The target is a DNA-binding transcriptional regulator of the MarR family from Amnibacterium. Its site runs along a helix bearing both charged and hydrophobic side chains, across a short loop, and onto a largely basic patch on another helix.

Target sequence: MSIDPEDLALRDALVRSSFEVMGRLSRLAAEEGMSLTQLRVLGVLRDRRPRMAELAQGLGLDRSSVTGLIDRAQAKGLVERVAEEGDGRGVRVVLTAEGQRVAALLADRVSELLADAVAPLSPAMKRSLREGLEATFVSGF

The starting design is a two-helix minibinder of 66 residues: DDIFYNLFKVLSILSKIKQIAKKELKKIYIEKGLSKKEYFELLEKIDMEFDQKMIKVGLEYMRARQ

The predicted pose of the binder on its target:
């Protein structure tokens, strides 16, 4: 089945834009001594207090990889493990006060970075782009 | 289609090289007595450097399609 030229152009734009966005986020994370995955961890923890298994599932990583990421973040003083009440085996991962401060600063910088990238687009184009992306990834399950 | 196959093949190779680098670092940590802090800092540096390498490769591949 041949590919429609417009579909090919859209595919290339999506792939290129993903690398462009990752490049900007990677450089921002590196200024704080972090990998992209560490940045993702902090972003998730701003909004949630997940168990380790939930964090692994949400990041698409195995448990040992997530454990290593959390160990490193904990060593930096950014996260801590807290026992879940009752059973004593449940452990949730949460941001420390310093982790909250760092995560908030990074979130602001990410927002500025991404706002700059889309600033040339008209309001109508921004709306169409958002709607297209939301339709694509929701239906892509 | 061929460009995405080749791109993801190269990214897979870089990921394998990253894992080899981490395994070698772990050997050094265990055998040479690096502090835990030094080990963690070097692990993070490996991750950061490979992030940049993979992104650079991706952008170069997409540029070649112009």
């Amino acid at each position: 089945m041949s590919i429609d030229p417009e579909d090919l152009a859209l595919r290339d734009a999506l792939v290129r834009s993903s690398f462009e966005v990752m490049g900007r986020l990677s450089r921002l994370a590196a200024e704080e001594g972090m990998s992209l995955t560490q940045l993702r961890v902090l972003g998730v923890l701003r909004d949630r207090r997940p168990r380790m298994a939930e964090l692994a599932q949400g990041l698409g990583l195995d448990r040992s990889s997530v454990t290593g990421l959390i160990d490193r973040a904990q060593a930096k003083g950014l996260v801590e493990r807290v026992a879940e009440e009752g059973d004593g085996r449940g452990v949730r991962v949460v941001l420390t006060a310093e982790g909250q401060r760092v995560a908030a600063l990074l979130a602001d910088r990410v927002s500025e970075l991404l706002a700059d990238a889309v600033a040339p687009l008209s309001p109508a184009m921004k709306r169409s782009l958002r709607e297209g992306l939301e339709a694509t990834f929701v239906s892509g399950f | 289609d061929d460009i995405f196959y080749n791109l993801f093949k190269v990214l897979s190779i870089l990921s394998k090289i990253k894992q080899i680098a981490k395994k070698e670092l772990k050997k050094i940590y265990i055998e040479k007595g690096l502090s835990k802090k030094e080990y963690f800092e070097l692990l993070e540096k490996i991750d950061m450097e490979f992030d940049q390498k993979m992104i650079k490769v991706g952008l170069e591949y997409m540029r070649a399609r112009q």

Every structure and outcome here is a computed view of the interface, and none is a laboratory measurement.

At the outset, binder Phe4 rests on target Arg11 and Val15, while binder Leu7 and Leu59 meet target Phe19. Farther along, binder Glu44 hydrogen-bonds to the backbone and side chain of target Ser35 and forms salt bridges with target Arg72 and Lys76. Each variant makes substitutions in the working design, the best binder so far.

The first variant, Asp1Asn with Gly58Ala and Leu59His, is predicted to weaken binding. Asn1 gives up a salt bridge to target Arg11, and His59 only grazes target Phe19 and Glu20, which leucine covered. Ala58 gains contact with that phenylalanine, apparently too little to compensate.

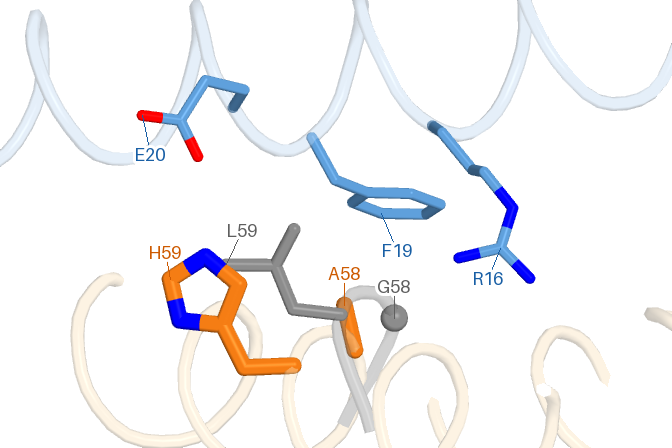
Leu59His and Gly58Ala beside target Arg16, Phe19 and Glu20, with old side chains gray, new ones orange and target residues blue. Only one of the repeated predictions is pictured each time, with dashes for its possible hydrogen bonds; only those that persist from model to model count as bonds in the text.

For Phe4Tyr with Ser15Glu, the direction of predicted binding is upward. Tyr4 keeps its ring against target Arg11 and Val15 and adds a hydrogen bond to target Asp12. Position 15 has no lasting contact before or after, so the new hydroxyl is the likelier, though unproven, cause. Both substitutions enter the working design.

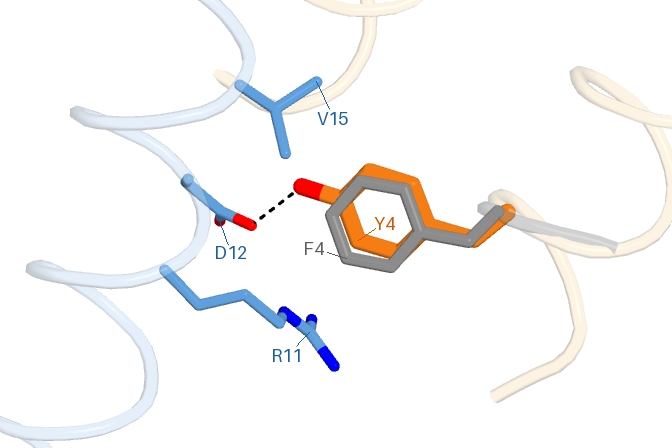
Phe4Tyr with target Arg11, Asp12 and Val15.

Modeled next are Tyr4Leu, Phe40Met and Gln66Met, which appear to impair binding. Leu4 still reaches target Arg11 but loses Val15 and the bond to Asp12, and Met66 largely leaves target Arg16. Met40 keeps the partners of the ring it replaces, so the visible losses lie near the binder's ends.

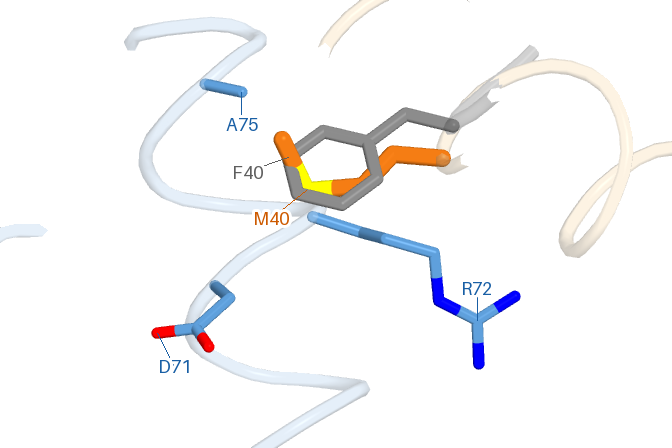
Phe40Met against target Asp71, Arg72 and Ala75.

The computed binding call for Glu44Trp with Gly58His is a large loss. Glu44 had engaged target Ser35 and Arg72, while Gly58 lay just at the edge of target Phe19. The variant cannot be placed reliably on the target, so crowding by the bulky replacements remains a conjecture.

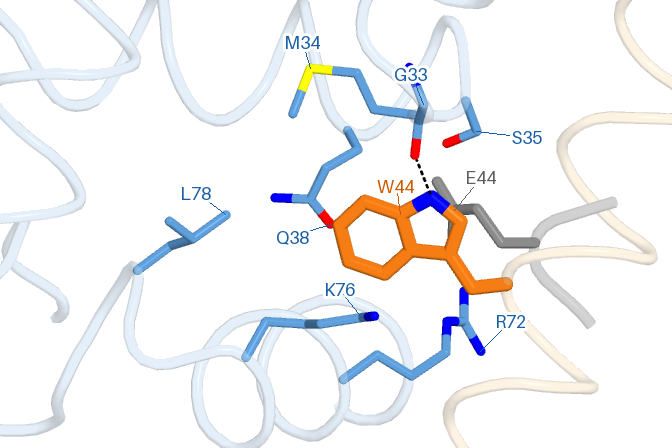
Glu44Trp with nearby target residues, including Ser35, Gln38 and Arg72.

In the calculations, Glu44Trp with Arg65Ile is predicted to weaken binding greatly. Trp44 lies against target Arg72 and Lys76 but reproduces neither glutamate's salt bridge nor its hydrogen bonds. Ile65 likewise forfeits a salt bridge to target Asp12. Hydrophobic bulk seems a poor exchange for these charge pairs.

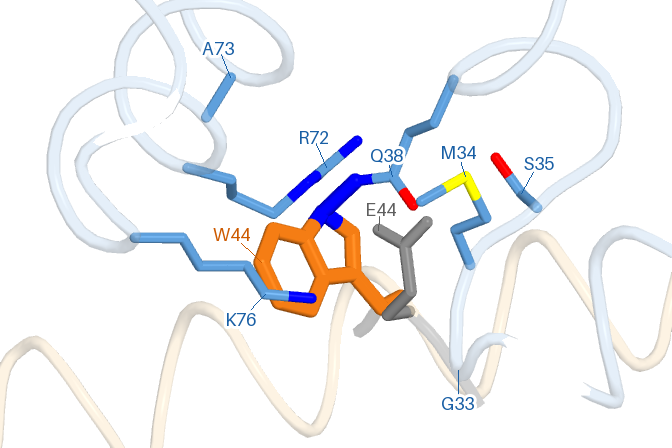
Glu44Trp near target Ser35, Arg72 and Lys76.

Glu44Thr with Gly58Asp is expected to weaken binding sharply. Thr44 hydrogen-bonds to target Arg72 but lacks the charge for a salt bridge and loses target Ser35. Asp58 meets target Phe19 as binder Leu59 leaves it, probably an unfavorable trade of hydrocarbon for carboxylate beside an aromatic ring.

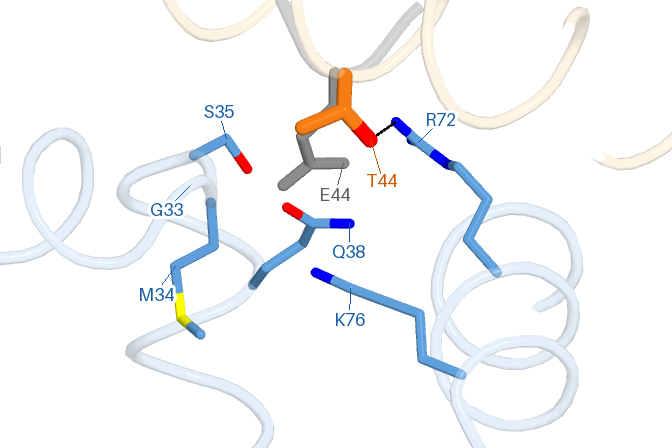
Glu44Thr among target Met34, Ser35 and Arg72.

With Gln52Val and Arg63Met, predicted binding moves in neither direction. Val52 drops a hydrogen bond to target Ser26, and position 63 only brushes target Arg16 with either side chain. That bond appears dispensable, and the working design stays as it is.

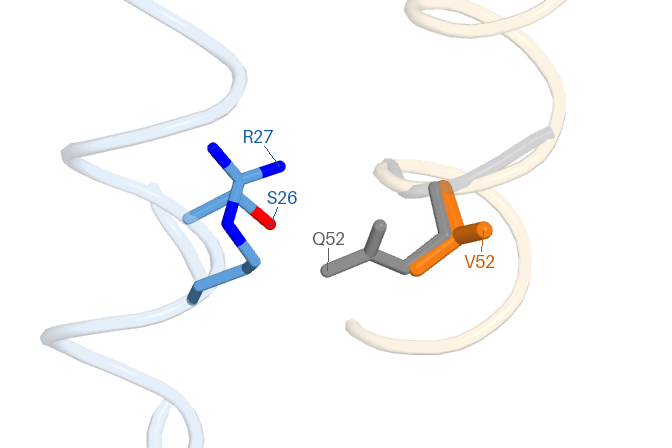
Gln52Val beside target Ser26 and Arg27.

When Leu7Asn and Leu11Phe are modeled, they appear to impair binding. Both leucines had rested on target Phe19. Polar Asn7 disengages, and Phe11, although larger, scarcely reaches the ring. Binder Tyr4 also loses its bond to target Asp12, suggesting a disturbance along the first helix.

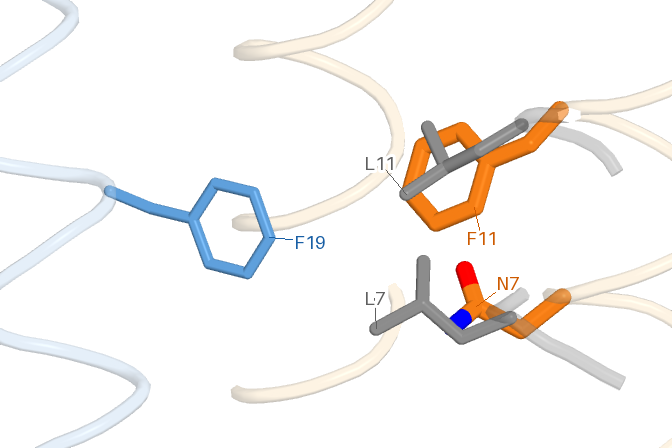
Leu7Asn and Leu11Phe around target Phe19.

The computed call for Arg63Asp with Arg65Lys is essentially no change. Asp63 gains a salt bridge to target Arg16, and Lys65 preserves the one to target Asp12. The added pair brings no evident benefit, perhaps because charged groups must shed water to meet. Neither substitution is adopted here.

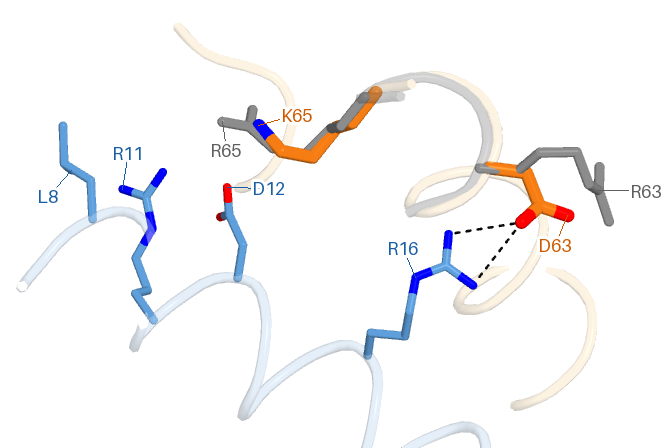
Arg63Asp and Arg65Lys with target Arg11, Asp12 and Arg16.

Together, Asp1Tyr, Phe40Tyr and Glu44Lys are predicted to weaken binding severely. Lys44 abandons target Ser35 and Arg72 and bonds to the backbone of target Gly33, as might be expected of a positive charge near arginine. Tyr40 keeps target Arg72 but loses Asp71 and Ala75. Position 1 has no stable contact on either side of this comparison.

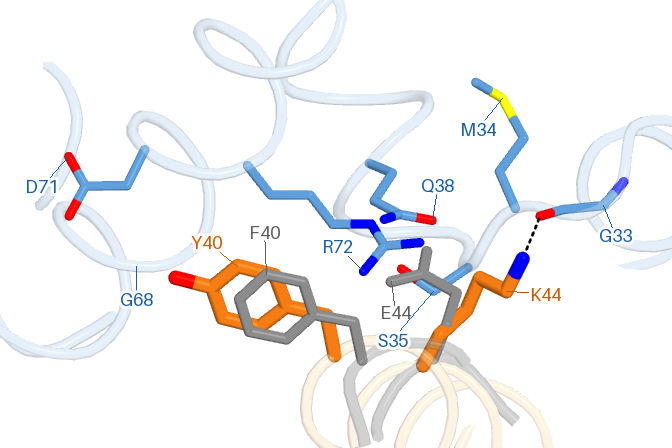
Glu44Lys and Phe40Tyr near target Gly33, Met34, Asp71 and Arg72.

Phe40Met with Met62Leu weakens modeled binding. This time Met40 loses target Ala75, which the broad phenyl ring had reached. Leu62 exchanges target Asp12 for Phe19 while holding on to Val15 and Arg16. Either change in shape could account for the decline.

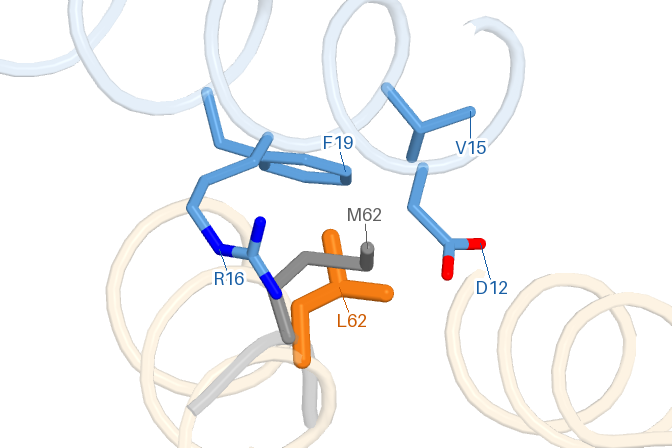
Met62Leu against target Asp12, Val15, Arg16 and Phe19.

For Glu44Gln with Ile55Ala, the predicted direction is downward. Gln44 finds hydrogen bonds to target Gly33, Gln38 and Lys76, but surrenders those to Ser35 and the salt bridge to Arg72. The smaller Ala55 keeps target Met22 and loses Gly23. Lost charge and thinner packing may both contribute.

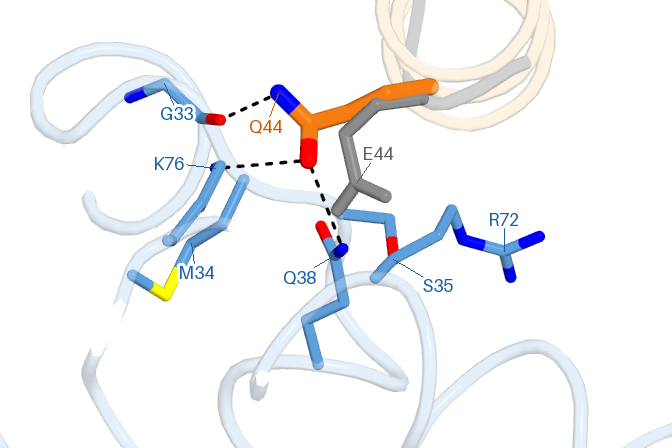
Glu44Gln among target Gly33, Ser35, Gln38, Arg72 and Lys76.

The next model carries Glu44Asp and Gly58Pro, which appear to impair binding. Asp44 pairs with target Arg72 and Lys76 but, a methylene shorter, no longer bonds to target Ser35. Pro58 contacts target Phe19 yet may distort its own helix, along which binder Arg65 loses its bridge to target Asp12.

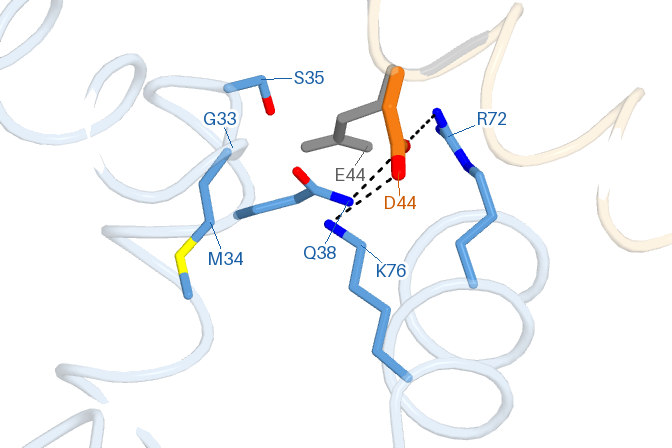
Glu44Asp with target Ser35, Gln38, Arg72 and Lys76.

The predicted call for Leu7Phe with Glu44Asp is a loss. Phe7 meets target Phe19 as leucine did, while Asp44 again keeps its charge partners and lets go of target Met34 and Ser35. The repetition suggests that reach matters at position 44 as well as charge.

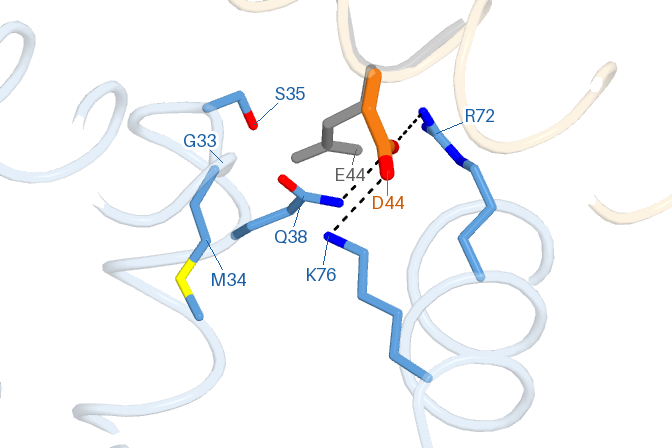
Glu44Asp beside target Met34, Ser35 and Arg72.

In the calculations, Phe50Tyr with Arg65Lys is predicted to strengthen binding. Position 50 makes no persistent contact with either ring. Lys65, like arginine, bridges to target Asp12 while lying near the positive charge of target Arg11. The contacts do not explain the gain. Both substitutions join the working design.

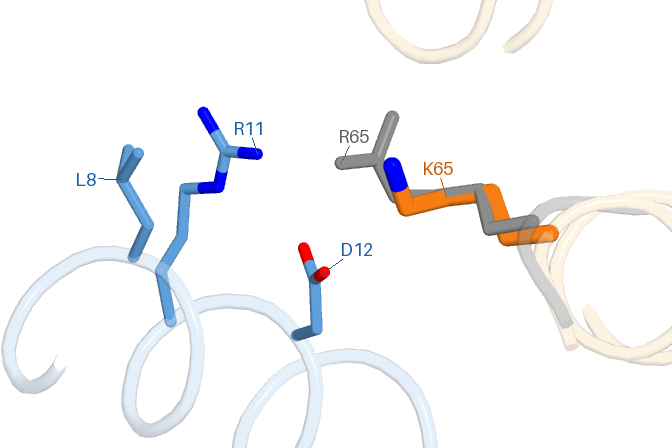
Arg65Lys with target Leu8, Arg11 and Asp12.

Ile17Gln, Lys18His and Ala64Leu together improve predicted binding. None of these positions holds the target before or after, so the effect is presumably indirect. Binder Met54 now settles on target Phe19 and Met22, and binder Lys22 no longer sits near the like charge of target Arg72. These shifts may outweigh the hydrogen bonds lost by binder Leu43 and Gln52. All three substitutions are carried forward.

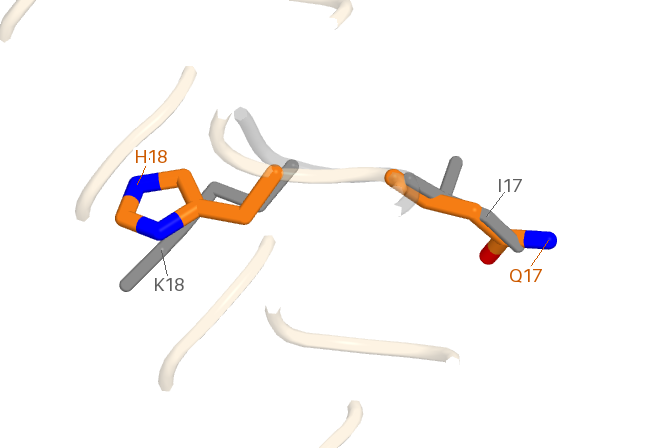
Ile17Gln and Lys18His, with no target residue near enough to be drawn.

For Asp2Pro with Met54His, computed binding stays about level. Position 2 remains out of steady contact, and His54 only skims target Phe19 and Met22, while binder Gln66 leaves target Arg16. This cautions against crediting Met54 alone for the preceding gain. The working design is unchanged.

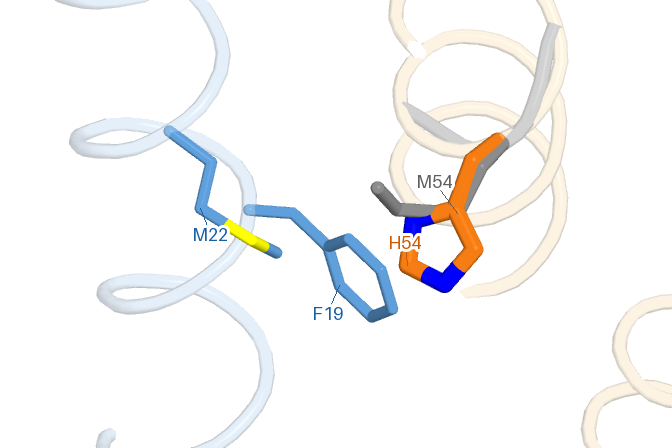
Met54His beside target Phe19 and Met22.

Modeled together, Leu7His and Leu43Gly appear to impair binding greatly. His7 withdraws from target Phe19, and Gly43 offers target Arg72 a backbone hydrogen bond but no side-chain packing. Binder Asp1 and Tyr4 also lose target Arg11, and Tyr4 its bond to target Asp12. Removing these leucines probably loosens both ends of the interface.

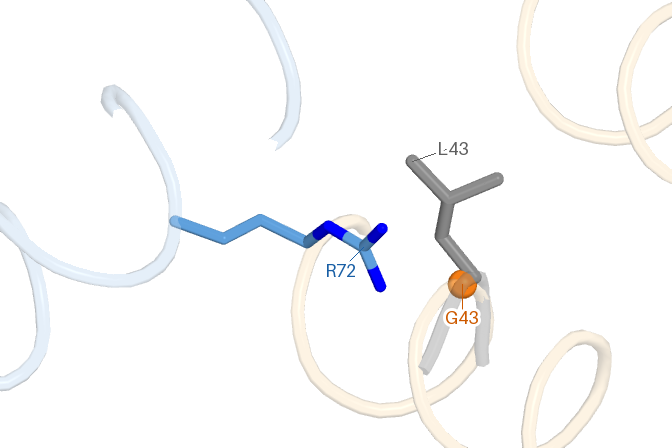
Leu43Gly next to target Arg72.

The computed call for Tyr4Arg with Phe40Trp is a large loss. Arg4 replaces tyrosine's packing and hydrogen bond with a positive charge close to target Arg11, and binder Leu7 slips off target Phe19. Trp40 retains phenylalanine's partners, making position 4 the more plausible source of the damage.

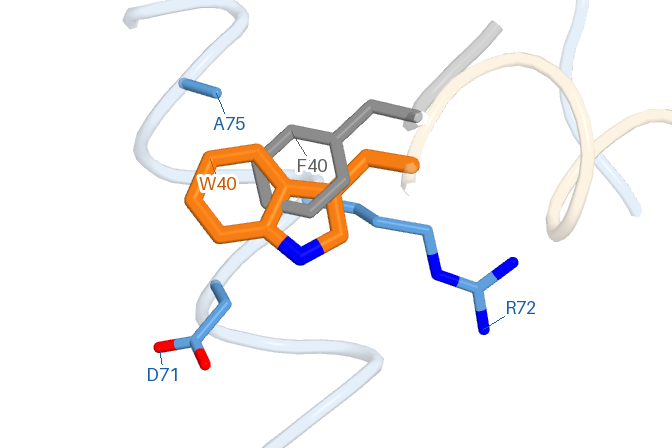
Phe40Trp against target Asp71, Arg72 and Ala75.

The best design overall combines Phe4Tyr, Ser15Glu, Ile17Gln, Lys18His, Phe50Tyr, Ala64Leu and Arg65Lys. It is predicted to bind far better than the starting design, with a confidently modeled interface.

Final sequence: DDIYYNLFKVLSILEKQHQIAKKELKKIYIEKGLSKKEYFELLEKIDMEYDQKMIKVGLEYMRLKQ

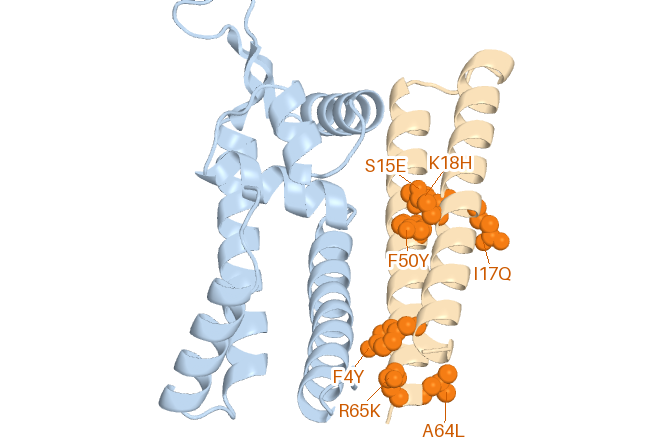
The final complex, with the target pale blue, the binder pale orange and side chains that differ from the start as orange spheres.

Because substitutions always come in groups, the preferences of single positions are inferences. Most consistently, the predictions favor glutamate at binder position 44, whose charge suits target Arg72 and whose length lets it bond to target Ser35. Every variant with a shorter, neutral, aromatic or positive replacement fares worse. Nearby, they favor binder Phe40 and Leu43 against that same arginine. Binder Asp47, Met48 and Asp51 also engage this end of the site, though no variant tests them.

Along the target's Arg11 to Gly23 helix, the predictions favor tyrosine at binder position 4, combining a ring for packing with a hydroxyl for target Asp12, and a basic residue at position 65 to pair with that aspartate. Around target Phe19 they favor nonpolar side chains, as supplied by binder Leu7, Ile55, Leu59 and Met62. Binder positions 52, 54 and 63 appear more tolerant. The changes to avoid are polar replacements for the leucines on target Phe19, a positive charge at binder position 4 or 44, and extra bulk gained at the cost of a well-placed charge pair.